# Shaping a Nanobody for a Mostly Hydrophobic Face

Some protein surfaces offer a binder plenty of grease and only a few charges. Such a site rewards side chains that cover its nonpolar area, but grease alone gives little specificity, so the scattered charges and exposed backbone groups matter too. The binder must satisfy both demands at once, and a substitution that helps one can cost the other.

The target here is an AMP-binding protein from Xenorhabdus bovienii, or perhaps one domain of it. The binder is a nanobody, a single antibody domain that makes contact largely through three variable loops. Structures and outcomes alike are computed: the model predicts whether each change strengthens or weakens binding, and no experiment has checked it.

Target sequence: SVLRENYQQQHHKPMPVNTLIALYLDRSLEMVISILAVLKAGGAYVPISPEYPPERVDFILQDSQTPCILTQQRYLAALAEYTRSLSDRPILIAAD

Starting nanobody, the first baseline: EVQLVESGGGLVQAGGSLRLSCVASGITDDDNIMAWYRQPPGNERDWVATILGERTSYADSVKGRFTVSRDNAKNTLYLQMNSLEPEDTATYYCWDLSNLIWGQGTLVTVSS

The two are predicted to dock like this:
């Protein structure tokens, strides 16, 4: 809980080095561009295939504690559902 | 410390236009992802548009009417809003990936 509380406080400040940003994207140019943007911002990324079963997506999102999911427009509704129960909901942004 | 300040909101009649600005005080990267969101009264914040480098994307509800652009020399993100409708009434926020920050928002009210 202490680590969770510290992470939540850091979540409202400039991105710390090695912040994990989730990439929920089809294999595409958008994925490559998103990877480069995250690395250039000083963060790290965790890819989540849209083909993963819901339980695996849930696990990755909970384990990563990501502040942001870079995704595609068609996935915004599904991701809103996946993240509704998280105590610190990530920001959803479409790259296409 | 980087801050984002939105401006350009106001009252406009349906069919009208507004141009919103988001000025970043501090260093921003040309390739960073920035976005516009909006929060209609009594509702959650919704994604509106994204810019990454020269690539742009838009929510279906604003496509063809809104244009996002960036002037890196001025560290400013713009949202040109045309053919405004009453349902576009909201507080508009800019957001920056590199710093994981929101601006304070600017209110747009579209009267019928």
């Amino acid at each position: 809980s202490v680590l969770r509380e510290n992470y939540q406080q850091q979540h409202h400040k400039p991105m710390p080095v090695n912040t994990l940003i989730a990439l929920y994207l089809d294999r595409s140019l958008e994925m490559v561009i998103s990877i480069l943007a995250v690395l250039k911002a000083g963060g790290a990324y965790v890819p989540i295939s849209p083909e993963y079963p819901p339980e695996r997506v849930d696990f990755i999102l909970q384990d990563s504690q990501t502040p942001c999911i870079l995704t595609q427009q068609r996935y915004l509704a599904a991701l809103a559902e996946y993240t509704r129960s998280l105590s610190d909901r990530p920001i959803l942004i479409a790259a296409d | 410390e980087v801050q984002l300040v939105e401006s350009g909101g106001g009252l406009v009649q349906a069919g009208g236009s507004l141009r919103l600005s988001c000025v970043a005080s501090g260093i921003t990267d040309d390739d960073n992802i920035m976005a516009w969101y909006r929060q209609p009264p009594g509702n959650e914040r919704d994604w509106v548009a994204t810019i990454l480098g020269e690539r742009t994307s838009y929510a279906d509800s604003v496509k063809g009417r809104f244009t996002v652009s960036r002037d890196n020399a001025k560290n400013t993100l713009y949202l040109q809003m045309n053919s405004l409708e009453p349902e576009d009434t909201a507080t508009y926020y800019c957001w920056d990936l590199s710093n994981l920050i929101w601006g304070q928002g600017t209110l747009v009210t579209v009267s019928s």

Residues are numbered straight along each chain, not by an antibody scheme. On the target, strand residues Ile21, Cys68, Leu70, Ile91 and Ile93 and helix residues Ile33, Ala37 and Val38 supply much of the nonpolar surface. Glu30, Lys40 and Arg89 supply charge. In the starting model, the binder's Asp31 pairs with target Lys40, its Arg55 with Glu30 and its Glu44 with Arg89, while its Trp95 covers Cys68, Ile91 and Ile93.

## The third loop against the strands

The first candidate is Ser98Leu, in the binder's third loop. It is less likely to bind than the baseline, by the model. Ser98 only grazes the target's Met15 and Ala41, whereas Leu98 packs against both. Elsewhere, however, the binder's Trp102 loses its packing on target Ile91, which may offset the gain. The baseline stays.

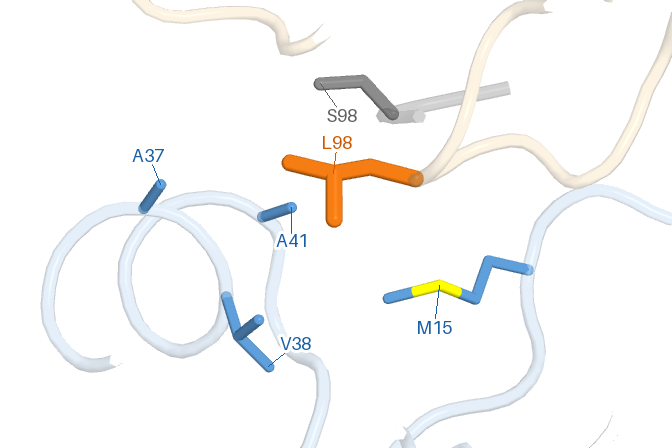
Ser98Leu with the old side chain in gray, the new one in orange, and target residues Met15, Ala37, Val38 and Ala41 in blue. Throughout, dashed lines are the polar contacts of just the one model drawn; the text counts only contacts that most of the models share.

The next candidate, Trp95Asn, changes the large aromatic residue in the same loop. Its predicted binding is far weaker. Trp95 covers target residues Cys68, Ile91 and Ile93, but the model cannot place Asn95 with confidence. A small, polar amide is probably a poor substitute for a broad aromatic ring on this nonpolar patch. The baseline is unchanged.

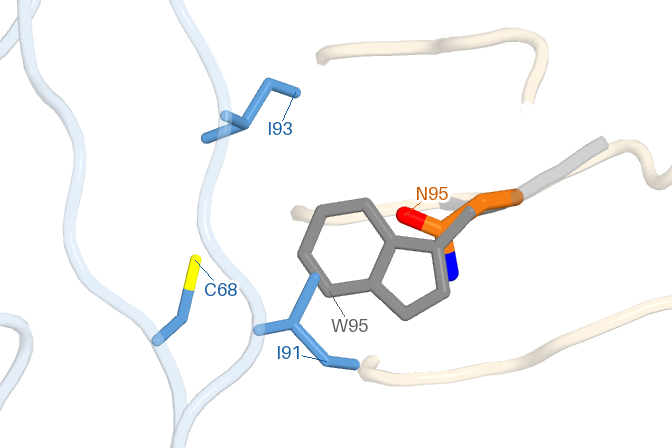
Trp95Asn, laid onto the earlier design's pose, beside target residues Cys68, Ile91 and Ile93.

## The second and third loops together

Leu52Tyr + Arg55Ile alters two second-loop positions, and the model rates it far less likely to bind. In the baseline, Leu52 packs on the target's Ile33 and Ala37, while Arg55 forms a salt bridge with Glu30 and also packs on Ile33. Neither replacement is placed reliably. Isoleucine has no charge to offer Glu30, a likely part of the problem, but the pair cannot show how much each substitution contributes. The baseline stays.

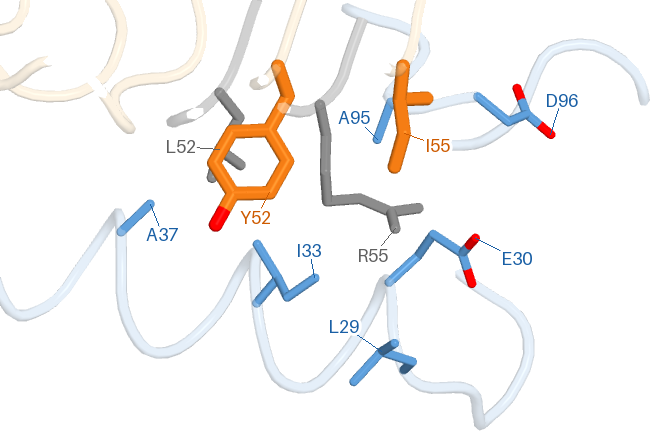
Leu52Tyr and Arg55Ile near target residues Leu29, Glu30, Ile33, Ala37, Ala95 and Asp96.

Trp95Phe + Leu97Phe keeps both third-loop positions nonpolar. Even so, predicted binding is far weaker than the baseline's. Trp95 has its three strand contacts and Leu97 packs on target Cys68; the model finds no dependable position for either phenylalanine. Phenylalanine is smaller than tryptophan but bulkier than leucine, so the fit may suffer at either position, or both. The baseline does not move.

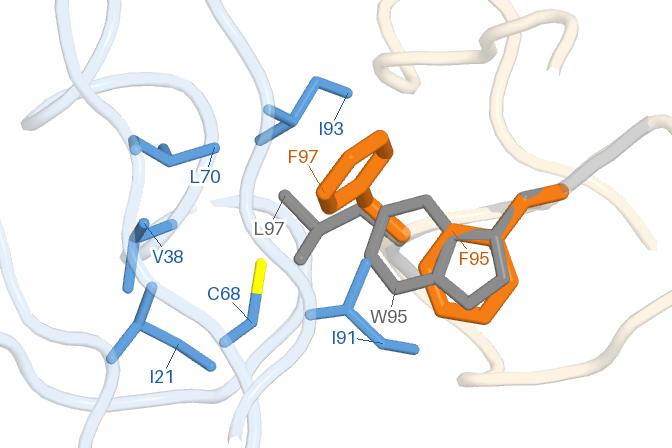
Trp95Phe and Leu97Phe, laid onto the earlier design's pose, with target residues Ile21, Val38, Cys68, Leu70, Ile91 and Ile93.

Ala59Leu + Ser98Leu joins a substitution at the end of the second loop to the leucine already seen at 98. This candidate is more likely to bind, by the model, and becomes the new baseline. Leu98 now packs on target residues Thr19 and Ala41, and its backbone hydrogen-bonds to Thr19; the binder's Leu97 also gains packing on Ile21. Position 59 merely brushes target Gln73 both before and after. Since Ser98Leu alone falls short, the partner seems to matter, yet the contacts do not reveal how.

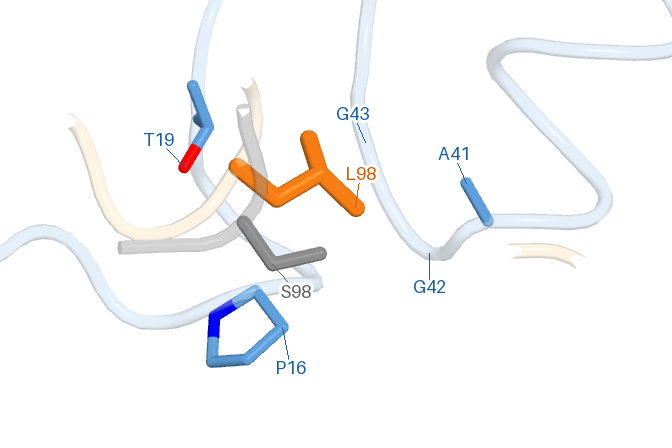
Ser98Leu, with the old binder laid onto the new pose, near target residues Pro16, Thr19, Ala41, Gly42 and Gly43.

Against this new baseline comes Arg55Ile + Ser57Trp, which is far less likely to bind, by the model. Arg55 holds its salt bridge to target Glu30, while the side chain of Ser57 hydrogen-bonds to the backbone of Ala94 and packs on Asp96. Both new side chains lack a trustworthy placement. Losing a charge and adding great bulk are each plausible causes, but this pair cannot separate them. The baseline stays.

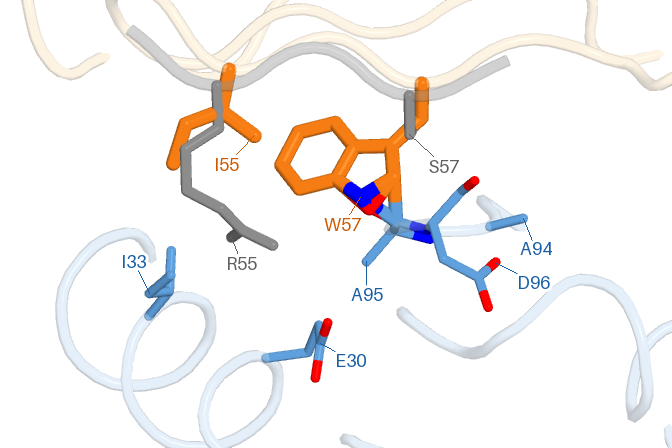
Arg55Ile and Ser57Trp near target residues Glu30, Ile33, Ala94, Ala95 and Asp96.

## The heart of the third loop

Trp95Val tests a smaller nonpolar side chain on its own. Predicted binding falls far below the baseline's. Trp95 packs on target Cys68 and Ile91, and the model cannot settle Val95 against them. Valine keeps the hydrophobic character but gives up the ring and much of the surface, which suggests that greasiness alone is not enough here. The baseline is kept.

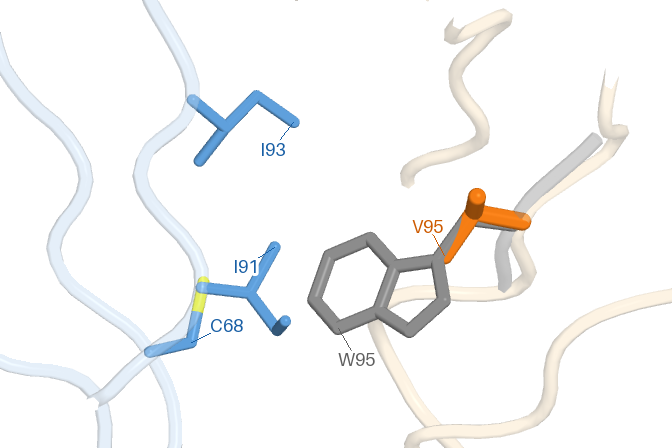
Trp95Val, laid onto the earlier design's pose, beside target residues Cys68, Ile91 and Ile93.

Leu97Met exchanges one nonpolar side chain for a more flexible one. Its predicted binding is stronger, so it becomes the baseline. Leu97 packs on target Ile21, Cys68 and Ile93; Met97 keeps the first two but not Ile93, while the binder's Leu52 gains packing on Leu70. Methionine's flexibility may help it suit this surface, though the mixed contact changes do not settle the matter.

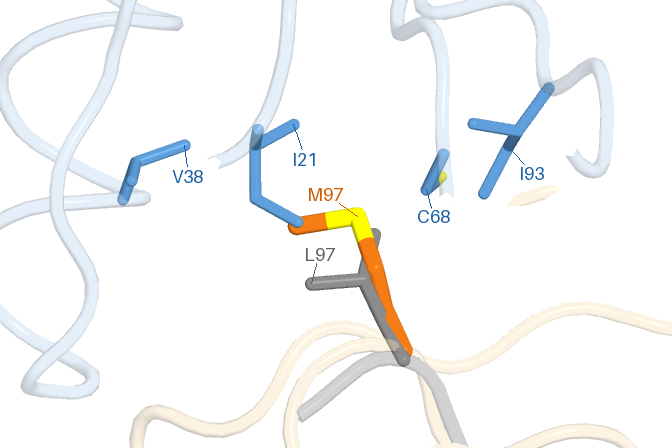
Leu97Met near target residues Ile21, Val38, Cys68 and Ile93.

## The first loop on the helix

Ile33Leu rearranges a similar amount of grease in the first loop, and the candidate is less likely to bind, by the model. Ile33 packs on the target's Ala37 and Val38; Leu33 turns to Leu70 and Ile93 as the whole pose shifts. Met97 gains Ala37, but binder residues Ala35 and Thr50 lose Ile93, and Leu52 loses Leu70. The differently branched side chain probably fits less well among its neighbours. The baseline stays.

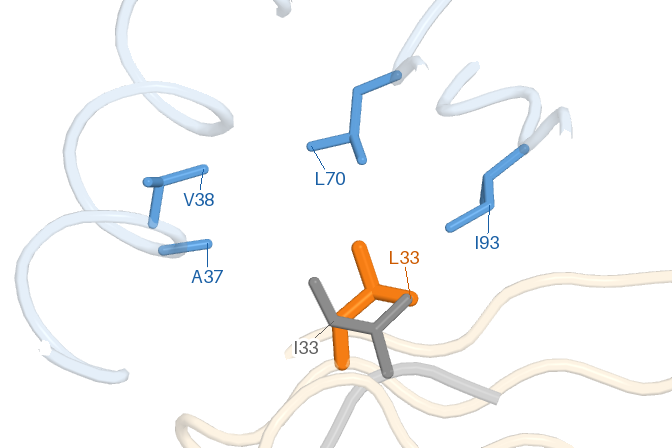
Ile33Leu near target residues Ala37, Val38, Leu70 and Ile93.

Asp31His changes the acidic residue facing the target's Lys40. Predicted binding is weaker than the baseline's. Asp31 packs against Lys40, whereas His31 keeps no lasting contact with the target. Histidine lacks aspartate's negative charge, so it is likely a poorer partner for a positive lysine. The baseline carries on unchanged.

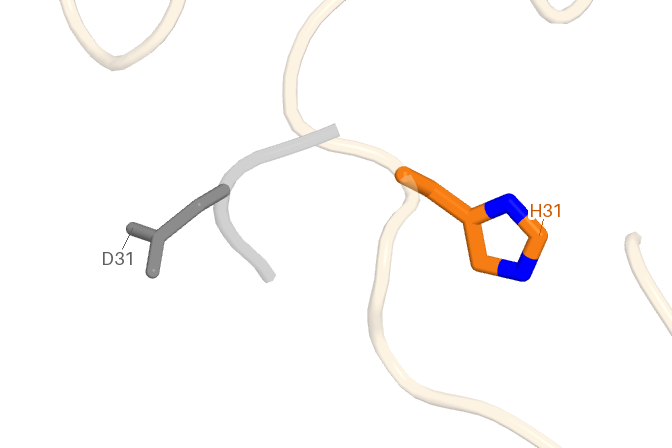
Asp31His, with the old binder laid onto the new pose; no target residue is close enough to be drawn.

## The second loop and its neighbours

Leu59Ala + Leu98Asn returns position 59 to its starting residue and puts a polar side chain at 98. The model considers it far less likely to bind. Leu59 has only a glancing contact with target Gln73, but Leu98 packs on Ile21, Ala41 and Gly43. Neither new residue is placed with assurance. Asparagine's polarity probably suits that packing poorly, although the reversal at 59 may contribute. The baseline stays.

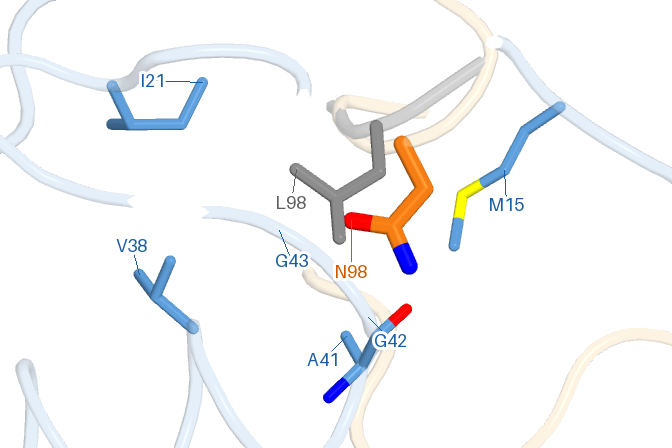
Leu98Asn, laid onto the earlier design's pose, near target residues Met15, Ile21, Val38, Ala41, Gly42 and Gly43.

Arg55Glu reverses a charge, and predicted binding becomes far weaker. Arg55 forms a salt bridge with target Glu30 and packs on Ile33; Glu55 holds no stable contact with the target, and the binder's Leu52 loses Leu70. Two negative side chains would be expected to repel each other. The baseline is retained.

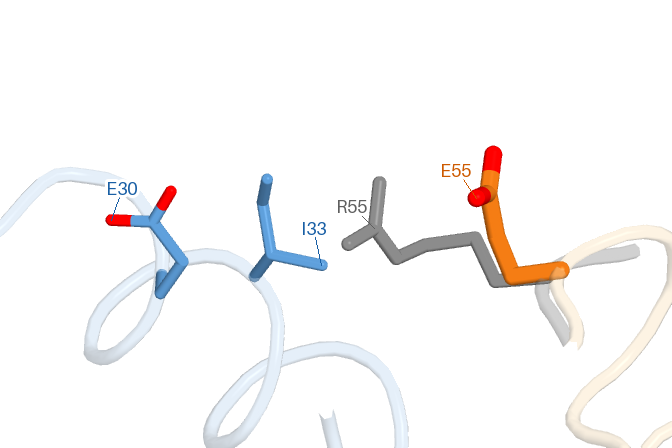
Arg55Glu near target residues Glu30 and Ile33.

Ser57Trp now appears by itself. It, too, is far less likely to bind than the baseline, by the model. The side chain of Ser57 hydrogen-bonds to the backbone of target Ala94 and packs on Asp96, while Trp57 has no reliable position. Tryptophan is probably too bulky for a place that serine fills. This candidate is set aside.

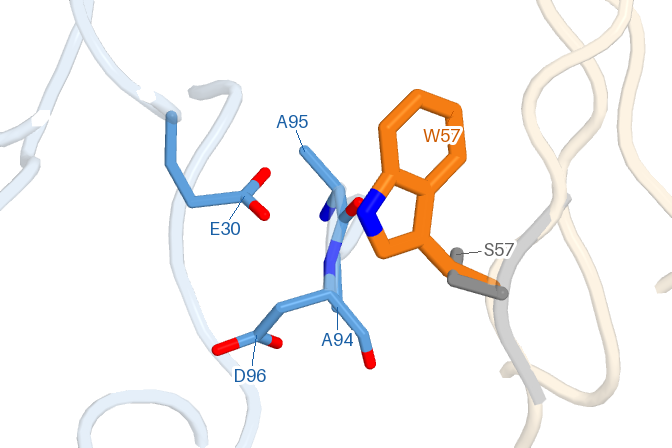
Ser57Trp, laid onto the earlier design's pose, near target residues Glu30, Ala94, Ala95 and Asp96.

Asp31Glu + Leu52Val makes two conservative substitutions, yet predicted binding is weaker. Asp31 packs on target Lys40, and Glu31 scarcely reaches it despite keeping the charge. Leu52 packs on Ala37 and Leu70, while the smaller Val52 only skims Ala37. Reduced nonpolar contact at 52 may contribute, but the two effects cannot be separated. The baseline stays.

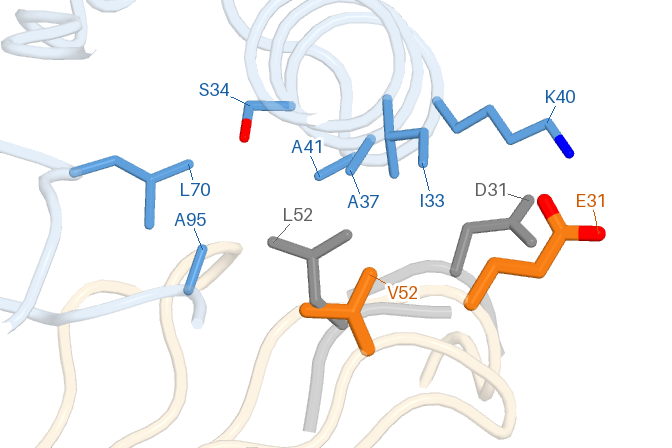
Asp31Glu and Leu52Val near target residues Ile33, Ser34, Ala37, Lys40, Ala41, Leu70 and Ala95.

Arg55Ile, previously seen only in pairs, is now alone. Predicted binding is far weaker than the baseline's. The arginine's salt bridge to target Glu30 and packing on Ile33 give way to an isoleucine that the model cannot place convincingly. Without a positive charge, the side chain cannot answer Glu30, which probably explains much of the loss. The baseline remains.

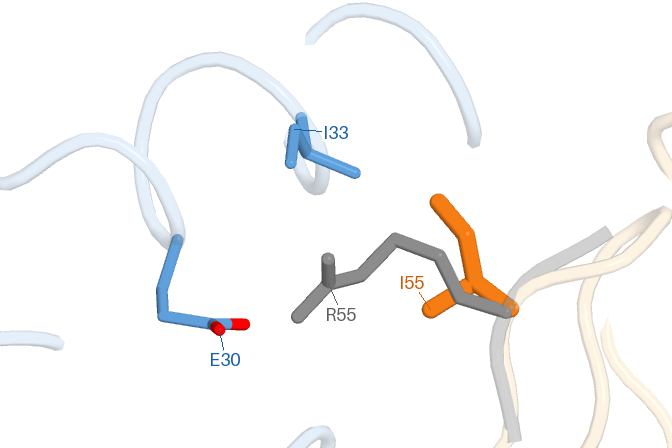
Arg55Ile, laid onto the earlier design's pose, near target residues Glu30 and Ile33.

Tyr58Thr + Leu100Asn places smaller or more polar side chains in the second and third loops. The candidate is more likely to bind, by the model, and replaces the baseline. Thr58 preserves the backbone hydrogen bond to target Gln73 that Tyr58 makes. Leu100 packs on Thr19 and Pro67, whereas Asn100 makes only slight contact with Pro67 and Ile91. These contacts do not explain the improvement, and neither substitution can claim it alone.

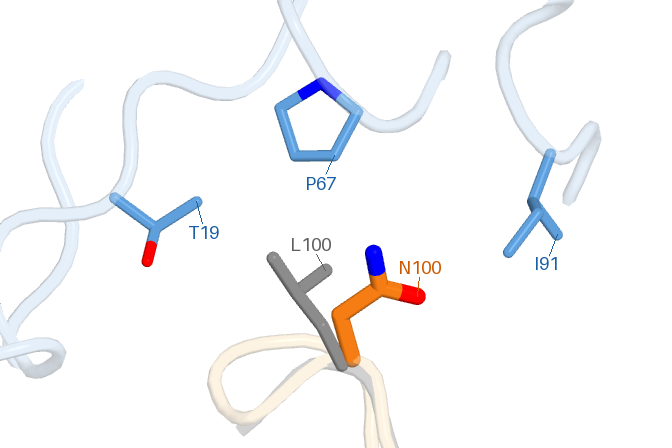
Leu100Asn near target residues Thr19, Pro67 and Ile91.

This last baseline is the best design overall, with predicted binding far stronger than the starting nanobody's. It carries Tyr58Thr, Ala59Leu, Leu97Met, Ser98Leu and Leu100Asn, and the model is confident of its interface.

Final nanobody: EVQLVESGGGLVQAGGSLRLSCVASGITDDDNIMAWYRQPPGNERDWVATILGERTSTLDSVKGRFTVSRDNAKNTLYLQMNSLEPEDTATYYCWDMLNNIWGQGTLVTVSS

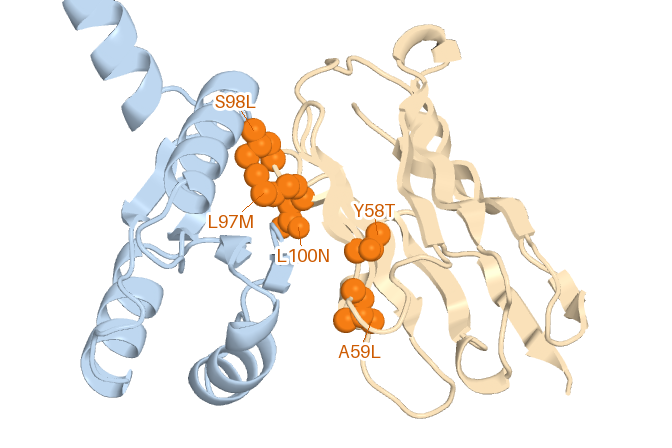
The whole final complex, with the target in pale blue, the binder in pale orange, and the side chains that differ from the start as orange spheres.

## What this target wants from a binder

The predictions favor a large aromatic side chain at binder position 95, against target Cys68, Ile91 and Ile93. Tryptophan serves there; asparagine and valine each fare far worse alone, and phenylalanine fails in a pair. Next to it, position 97 favors flexible, nonpolar methionine over leucine. Position 98 appears to suit leucine when 59 is also leucine, but not on its own in the starting design. Asparagine at 98 is best avoided, with the caution that it was tried only alongside a change at 59.

Position 55 needs a positive charge for target Glu30: both a neutral and a negative replacement are predicted to do great harm. Position 57 favors small, polar serine, whose side chain bonds to the backbone of Ala94; tryptophan should be avoided. In the first loop, isoleucine is preferred to leucine at 33, and aspartate to histidine at 31, opposite Lys40. Whether glutamate could serve at 31 is unresolved, as is the exact need at 52, where leucine packs well but its replacements were tested only in pairs. Threonine at 58 and asparagine at 100 are favored together, not proven separately.

Other modelled contacts deserve preserving, though no substitution tests them: Glu44 with target Arg89, the side chains of Tyr37 and Thr50 with the backbones of Leu92 and Ala94, and the backbone of Asp60 with Gln73. Overall, the predictions favor well-fitted nonpolar side chains over the strands, matched charges at the helix, and little added bulk where a small residue already bonds.